The target is the viral Rz/Rzl spanin protein.

Target sequence: MQQSERRASVYKRQAEAGTLECRSLASHAARLDSSLEEGRRLVEELRATVRLRDNQLIELGKQIQADRKLFE

Starting minibinder: SNYVYTREELAADVEEFAEGLAEIIKEQGGDAEVVEEALGVAEKFFKNLKKNVAADAGYVDITEDEVDELYAEVVEELKSLA

The predicted pose of the binder on its target:
């Protein structure tokens, strides 16, 4: 949504800059856009890492609870 | 005269990135390990962004110093969530 709107805005400005400048602007846009896309990837990677850790803690908790029932 | 990214567009993307990290920290109750991981992610993102802003000098409406300022703001925000 915001990504798509930003991409559309960048593309429109490239078209307005003319053919030769368009190729140069597109090259610079692609480099910077890859930085921003990497940011989104890094956030999702962290989210997946935290999710995995949470699942591991949930499974550990089940084992602890089962062990406690053995000593009741 | 035309930039491939305006300052406002870049700042909005940076803000979205920071909100993503902040959300993860908040969901984990400000866990110190998660905060440190989020700070590491922010450092990596801003190092790469600064490098590319430098390489695209004159084509983007933001300077390396302004990237450093955004980085400092994001770091303060993430630490405040601990």
């Amino acid at each position: 949504m915001q990504q798509s709107e930003r991409r559309a805005s960048v593309y429109k400005r490239q078209a307005e800059a003319g053919t030769l400048e368009c190729r140069s602007l597109a090259s610079h846009a692609a480099r910077l856009d890859s930085s921003l896309e990497e940011g989104r990837r890094l956030v999702e990677e962290l989210r997946a890492t935290v999710r995995l850790r949470d699942n591991q803690l949930i499974e550990l908790g089940k084992q602890i609870q089962a062990d406690r029932k053995l000593f009741e | 005269s035309n930039y491939v990214y305006t300052r406002e567009e870049l700042a909005a993307d940076v803000e979205e990135f920071a909100e993503g990290l902040a959300e993860i920290i908040k969901e984990q109750g400000g866990d110190a390990e998660v905060v440190e991981e989020a700070l590491g992610v922010a450092e990596k993102f801003f190092k790469n962004l600064k490098k590319n802003v430098a390489a695209d000098a004159g084509y983007v409406d933001i300077t390396e110093d302004e990237v450093d300022e955004l980085y400092a703001e994001v770091v303060e925000e993430l630490k405040s969530l601990a």

Structures and binding outcomes alike are computed predictions, not laboratory measurements.

## Variant 1

Arginine in place of binder Tyr5, with leucine in place of Glu23, is predicted to be binding-neutral. Loop residue 5 trades a hydrogen bond to target Asp33 for a salt bridge but leaves target Leu36, so the effects may cancel. Position 23 only grazes target Arg47 either way. The starting design remains the baseline.

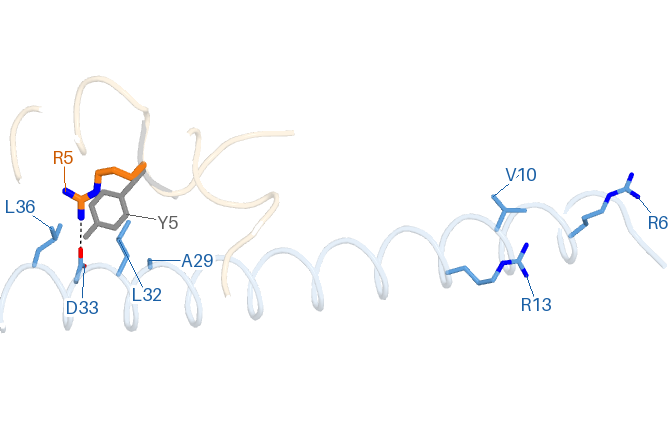
Arginine (orange) in place of binder Tyr5 (gray), with target residues including Leu32, Asp33 and Leu36 (blue). In every panel, a dashed line is a polar contact in that particular model; the description keeps to bonds found in a majority of the models.

## Variant 2

Glutamate in place of binder Asp13, lysine in place of Ala55. Predicted outcome: gain of affinity. In helix 1, Glu13 keeps the contact with target Leu36 and adds a salt bridge to target Arg40. In helix 2, Lys55 rests against target Arg31, which alanine hardly reaches. Longer side chains plausibly help, though neither change is tested alone. Both enter the baseline.

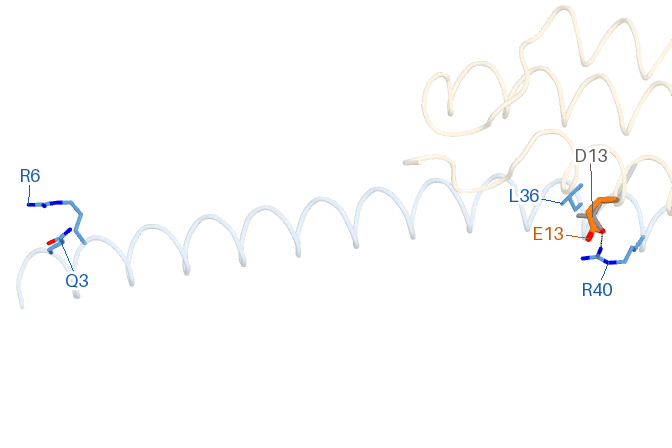
Glutamate in place of binder Asp13, with target Leu36 and Arg40.

## Variant 3

The binder containing tyrosine in place of Glu37 and glutamate in place of Tyr59 is predicted to bind about as tightly as the baseline. Tyr37, in helix 2, stays against target Leu46 but loses the salt bridge to target Arg53. Loop residue 59 lets go of target Leu25 and His28. New salt bridges, from binder Glu27 and Asp31 to target Arg47 and Arg53 respectively, may compensate. Neither change is kept.

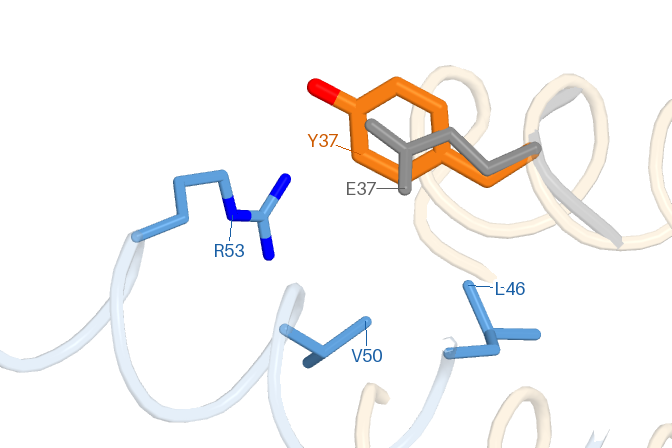
Tyrosine in place of binder Glu37, with target Leu46, Val50 and Arg53 and the old binder overlaid on the new pose.

## Variant 4

Isoleucine in place of binder Lys44, with tryptophan in place of Asn52, is a predicted loss for binding. Both sit in helix 2. Ile44 still meets target Leu42 and removes a positive charge near target Arg41. Trp52 lies against target Arg31 and Ser35 but lacks asparagine's hydrogen bond to the serine, and binder Lys55 leaves that arginine. Bulk at this polar spot may outweigh any relief of repulsion. The baseline stands.

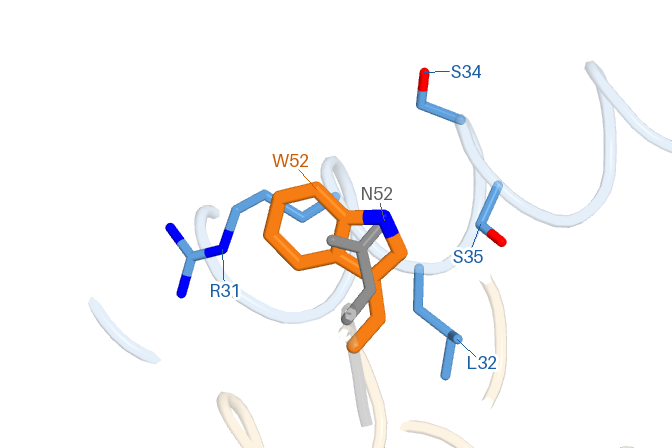
Tryptophan in place of binder Asn52, with target Arg31, Leu32, Ser34 and Ser35.

## Variant 5

Proline in place of binder Glu27, phenylalanine in place of Glu37. Predicted outcome: essentially unchanged affinity. Position 27, in helix 1, gives up only a faint contact with target Arg47. Phe37 preserves the contact with target Leu46, while binder Asp31 takes over the salt bridge to target Arg53, perhaps making a charge at 37 dispensable. Neither change is kept.

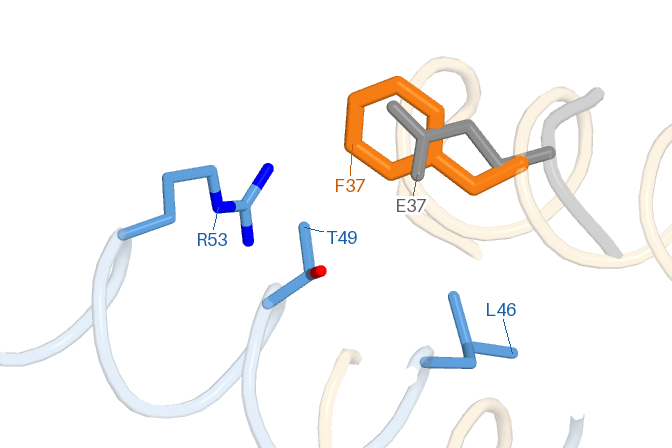
Phenylalanine in place of binder Glu37, with target Leu46, Thr49 and Arg53.

## Variant 6

The binder containing isoleucine in place of Leu10 and serine in place of Asp56 is predicted to bind more tightly. Residue 10, in helix 1, now only brushes target Leu36. Ser56, in helix 2, retains the hydrogen bond to target His28 but sheds aspartate's contacts with target Arg31 and Leu32, including a salt bridge. Lost contacts do not readily explain a gain, though a smaller residue may fit better at 56. Both changes enter the baseline.

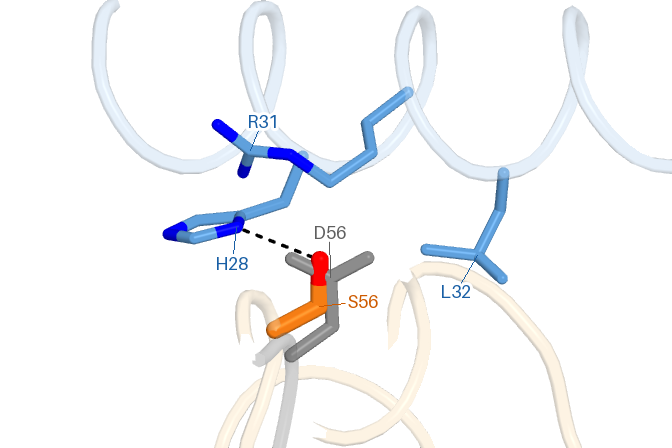
Serine in place of binder Asp56, with target His28, Arg31 and Leu32.

## Variant 7

Alanine in place of binder Lys55, with histidine in place of Ser56, is a computed loss for binding. Ala55 loses lysine's hold on target Arg31. His56 still hydrogen-bonds to target His28 but extends onto target Arg31 and Leu32, and binder Asn52 loses its hydrogen bond to target Ser35. Either crowding or the missing lysine could be responsible. The baseline stands.

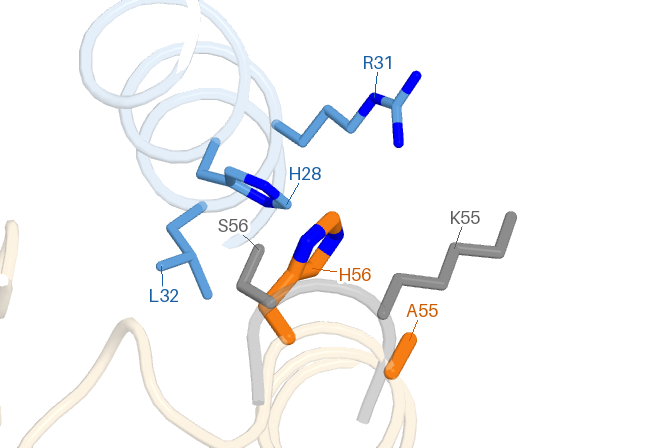
Histidine in place of binder Ser56 and alanine in place of Lys55, with target His28, Arg31 and Leu32.

## Variant 8

Tyrosine in place of binder Phe17, asparagine in place of Ser56. Predicted outcome: a large loss of affinity. Tyr17, in helix 1, covers target Gly39 and Val43 as before, but brings a hydroxyl to a nonpolar patch. Asn56 keeps the hydrogen bond to target His28 and spreads onto target Arg31 and Leu32, while binder Asn52 and Lys55 lose that arginine. Crowding is again plausible, though the hydroxyl may contribute. Both changes are dropped.

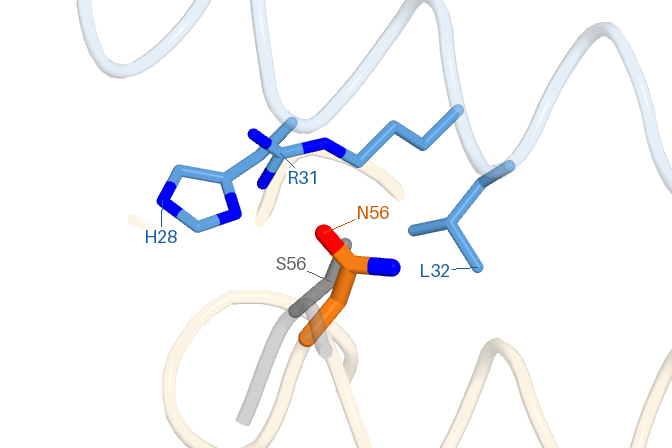
Asparagine in place of binder Ser56, with target His28, Arg31 and Leu32.

## Variant 9

The binder containing leucine in place of Phe17 and proline in place of Glu37 is expected to bind with similar tightness. Leu17 still covers target Gly39 and Val43, suggesting that this patch does not need an aromatic ring. Pro37 stays against target Leu46 without the salt bridge to target Arg53, and seems tolerated although proline often disrupts helices. The baseline is unchanged.

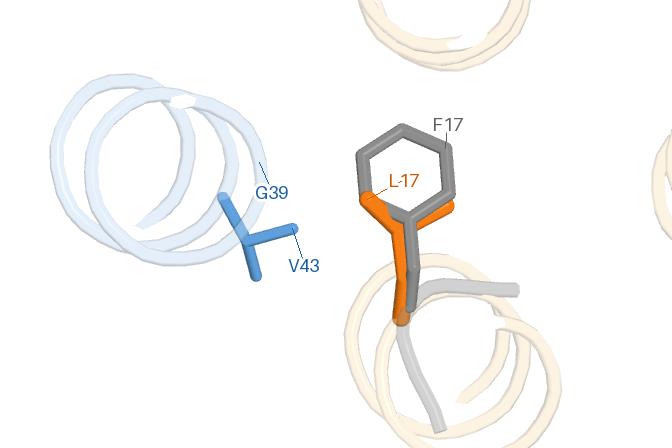
Leucine in place of binder Phe17, with target Gly39 and Val43.

## Variant 10

Phenylalanine in place of binder Val4, with isoleucine in place of Tyr59, is a modelled loss for binding. Loop residue Val4 nestles among target Leu25, His28 and Ala29, whereas phenylalanine makes no lasting contact, perhaps because it is too large. Ile59 retains target Leu25 and His28 but loses Ser24. The hydrogen bond from binder Ser56 to target His28 also disappears. Neither change is kept.

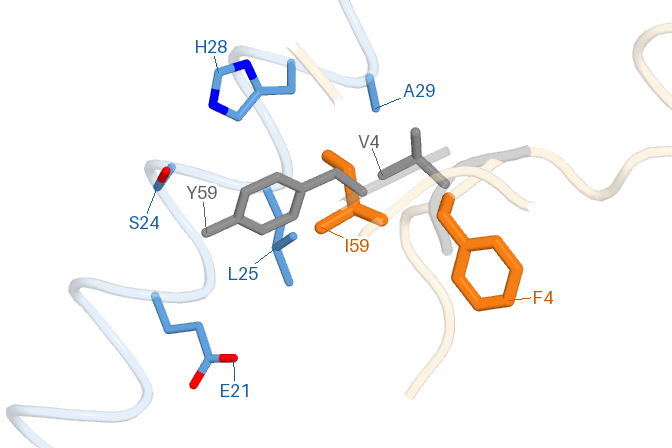
Isoleucine in place of binder Tyr59 and phenylalanine in place of Val4, with target Ser24, Leu25, His28 and Ala29.

## Variant 11

Threonine in place of both binder Val4 and Ser56. Predicted outcome: loss of affinity. Thr4 matches valine's shape and contacts but puts a hydroxyl near nonpolar target Leu25 and Ala29. Thr56 touches target His28 without the hydrogen bond and reaches onto target Arg31 and Leu32. Either effect could be costly. The baseline stands.

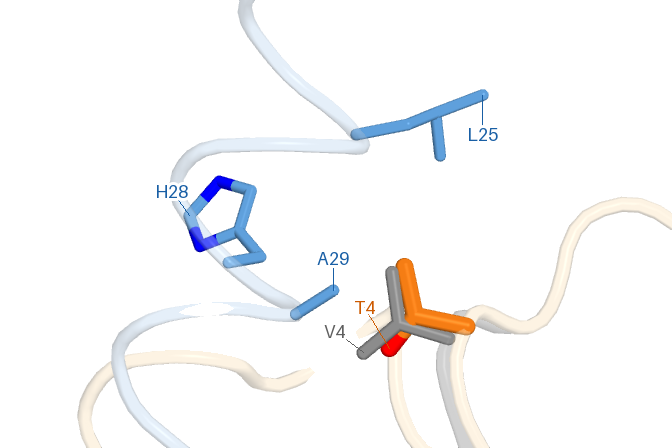
Threonine in place of binder Val4, with target Leu25, His28 and Ala29.

## Variant 12

The binder containing glutamine in place of Asn2 and threonine in place of Ile24 is predicted to bind about as tightly as the baseline. Loop residue 2 loosens its contact with target Leu25. Thr24, in helix 1, keeps target Leu46 but loses Arg47. The weakened contacts appear to matter little. Neither change is kept.

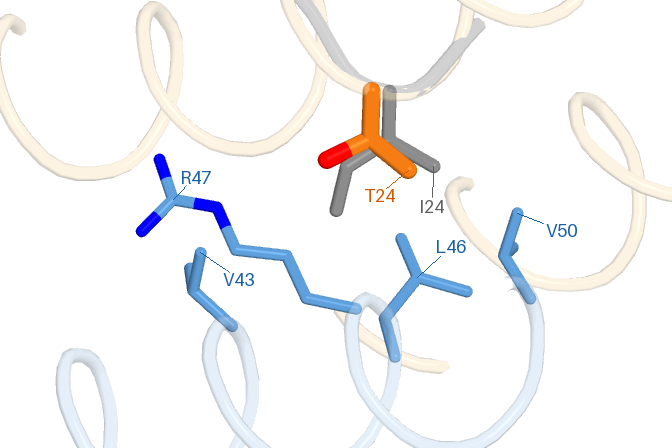
Threonine in place of binder Ile24, with target Val43, Leu46, Arg47 and Val50.

## Variant 13

Lysine in place of binder Leu21, with aspartate in place of Glu37, is a predicted loss for binding. Residue 21, in helix 1, shifts from target Val43 to Leu46, bringing a charge to a hydrophobic stretch. The shorter Asp37 keeps the salt bridge to target Arg53 but leaves target Leu46, as does binder Val41. Poorer nonpolar coverage is a likely cause. Both changes are dropped.

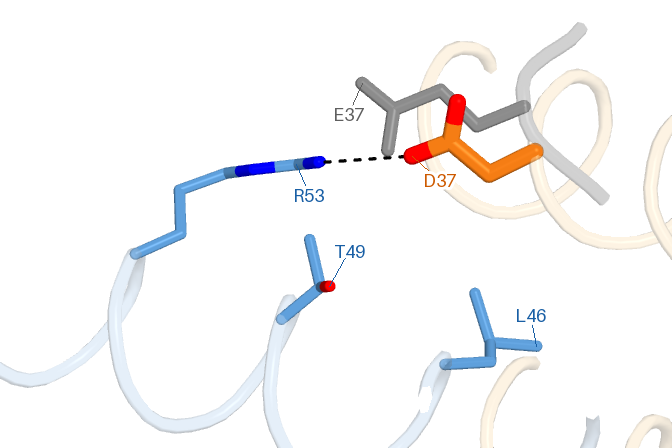
Aspartate in place of binder Glu37, with target Leu46, Thr49 and Arg53.

## Variant 14

Isoleucine in place of binder Gly20, asparagine in place of Ser56. Predicted outcome: a large loss of affinity. Ile20, in helix 1, settles against target Val43, which glycine scarcely meets. Asn56 adds contacts with target Arg31 and Leu32, even hydrogen-bonding to the arginine, but binder Asn52 and Lys55 again lose it. The resemblance to variant 8 casts suspicion on Asn56 without isolating it. The baseline stands.

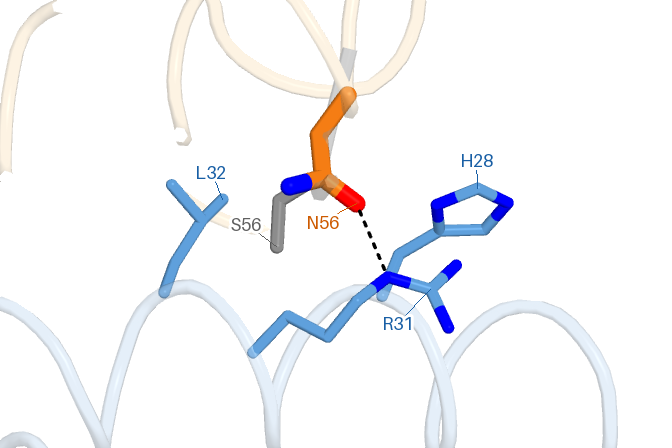
Asparagine in place of binder Ser56, with target His28, Arg31 and Leu32.

## Variant 15

The binder containing arginine in place of Leu21 and leucine in place of Asn52 is predicted to bind far more loosely. Its placement is too uncertain to assign new contacts. In the baseline, Leu21 covers target Val43 and Asn52 hydrogen-bonds to target Ser35, so each replacement plausibly mismatches the polarity of its site. Neither is kept.

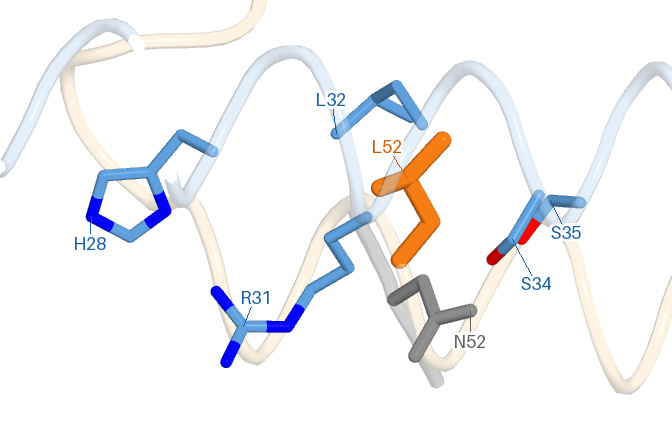
Leucine in place of binder Asn52, overlaid on the earlier design's pose, with target Arg31, Leu32 and Ser35.

## Variant 16

Aspartate in place of binder Glu13, with alanine in place of Leu49, is a large predicted loss for binding. Asp13 retains both the contact with target Leu36 and the salt bridge to target Arg40. Position 49, in helix 2, loses only a glancing contact with target Leu32. These contacts do not explain the drop. Leu49 may support the binder's own fold, since distant contacts also vanish, including binder Glu23 with target Arg47. The baseline stands.

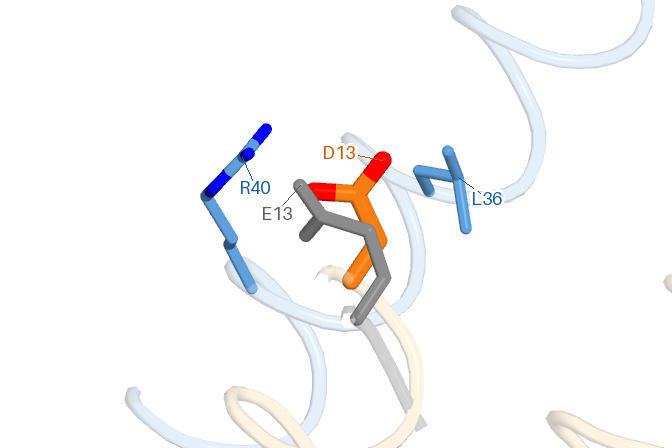
Aspartate in place of binder Glu13, with target Leu36 and Arg40.

## Resulting design

The best design by prediction is variant 6, which differs from the start in carrying Ile10, Glu13, Lys55 and Ser56.

Final sequence: SNYVYTREEIAAEVEEFAEGLAEIIKEQGGDAEVVEEALGVAEKFFKNLKKNVAKSAGYVDITEDEVDELYAEVVEELKSLA

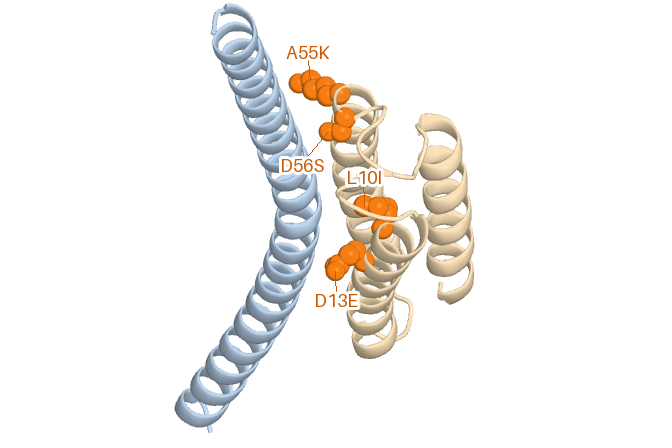
The final complex, with the target pale blue, the binder pale orange and side chains that differ from the start as orange spheres.

## What the target wants

The confidently modelled interface sets two binder helices and their flanking loops along a helical target surface. Because the changes come in pairs, preferences at single positions are inferences.

The predictions favor nonpolar cover for the target's hydrophobic stripe: compact binder Val4 at target Leu25 and Ala29, phenylalanine or leucine at 17 over target Gly39 and Val43, and Leu21 beside it. Binder Tyr5 and the untested Val34, Val41 and Phe45 extend this cover. Position 37 accepts varied side chains that still reach target Leu46.

At the polar sites, the predictions favor binder Glu13 opposite target Arg40, Asn52 hydrogen-bonded to target Ser35, a long Lys55 against target Arg31, and a small Ser56 hydrogen-bonded to target His28. They disfavor larger residues at binder position 56, bulk or polarity at 4, positive charge at 21, hydrophobic replacements at 52, and trimming Leu49.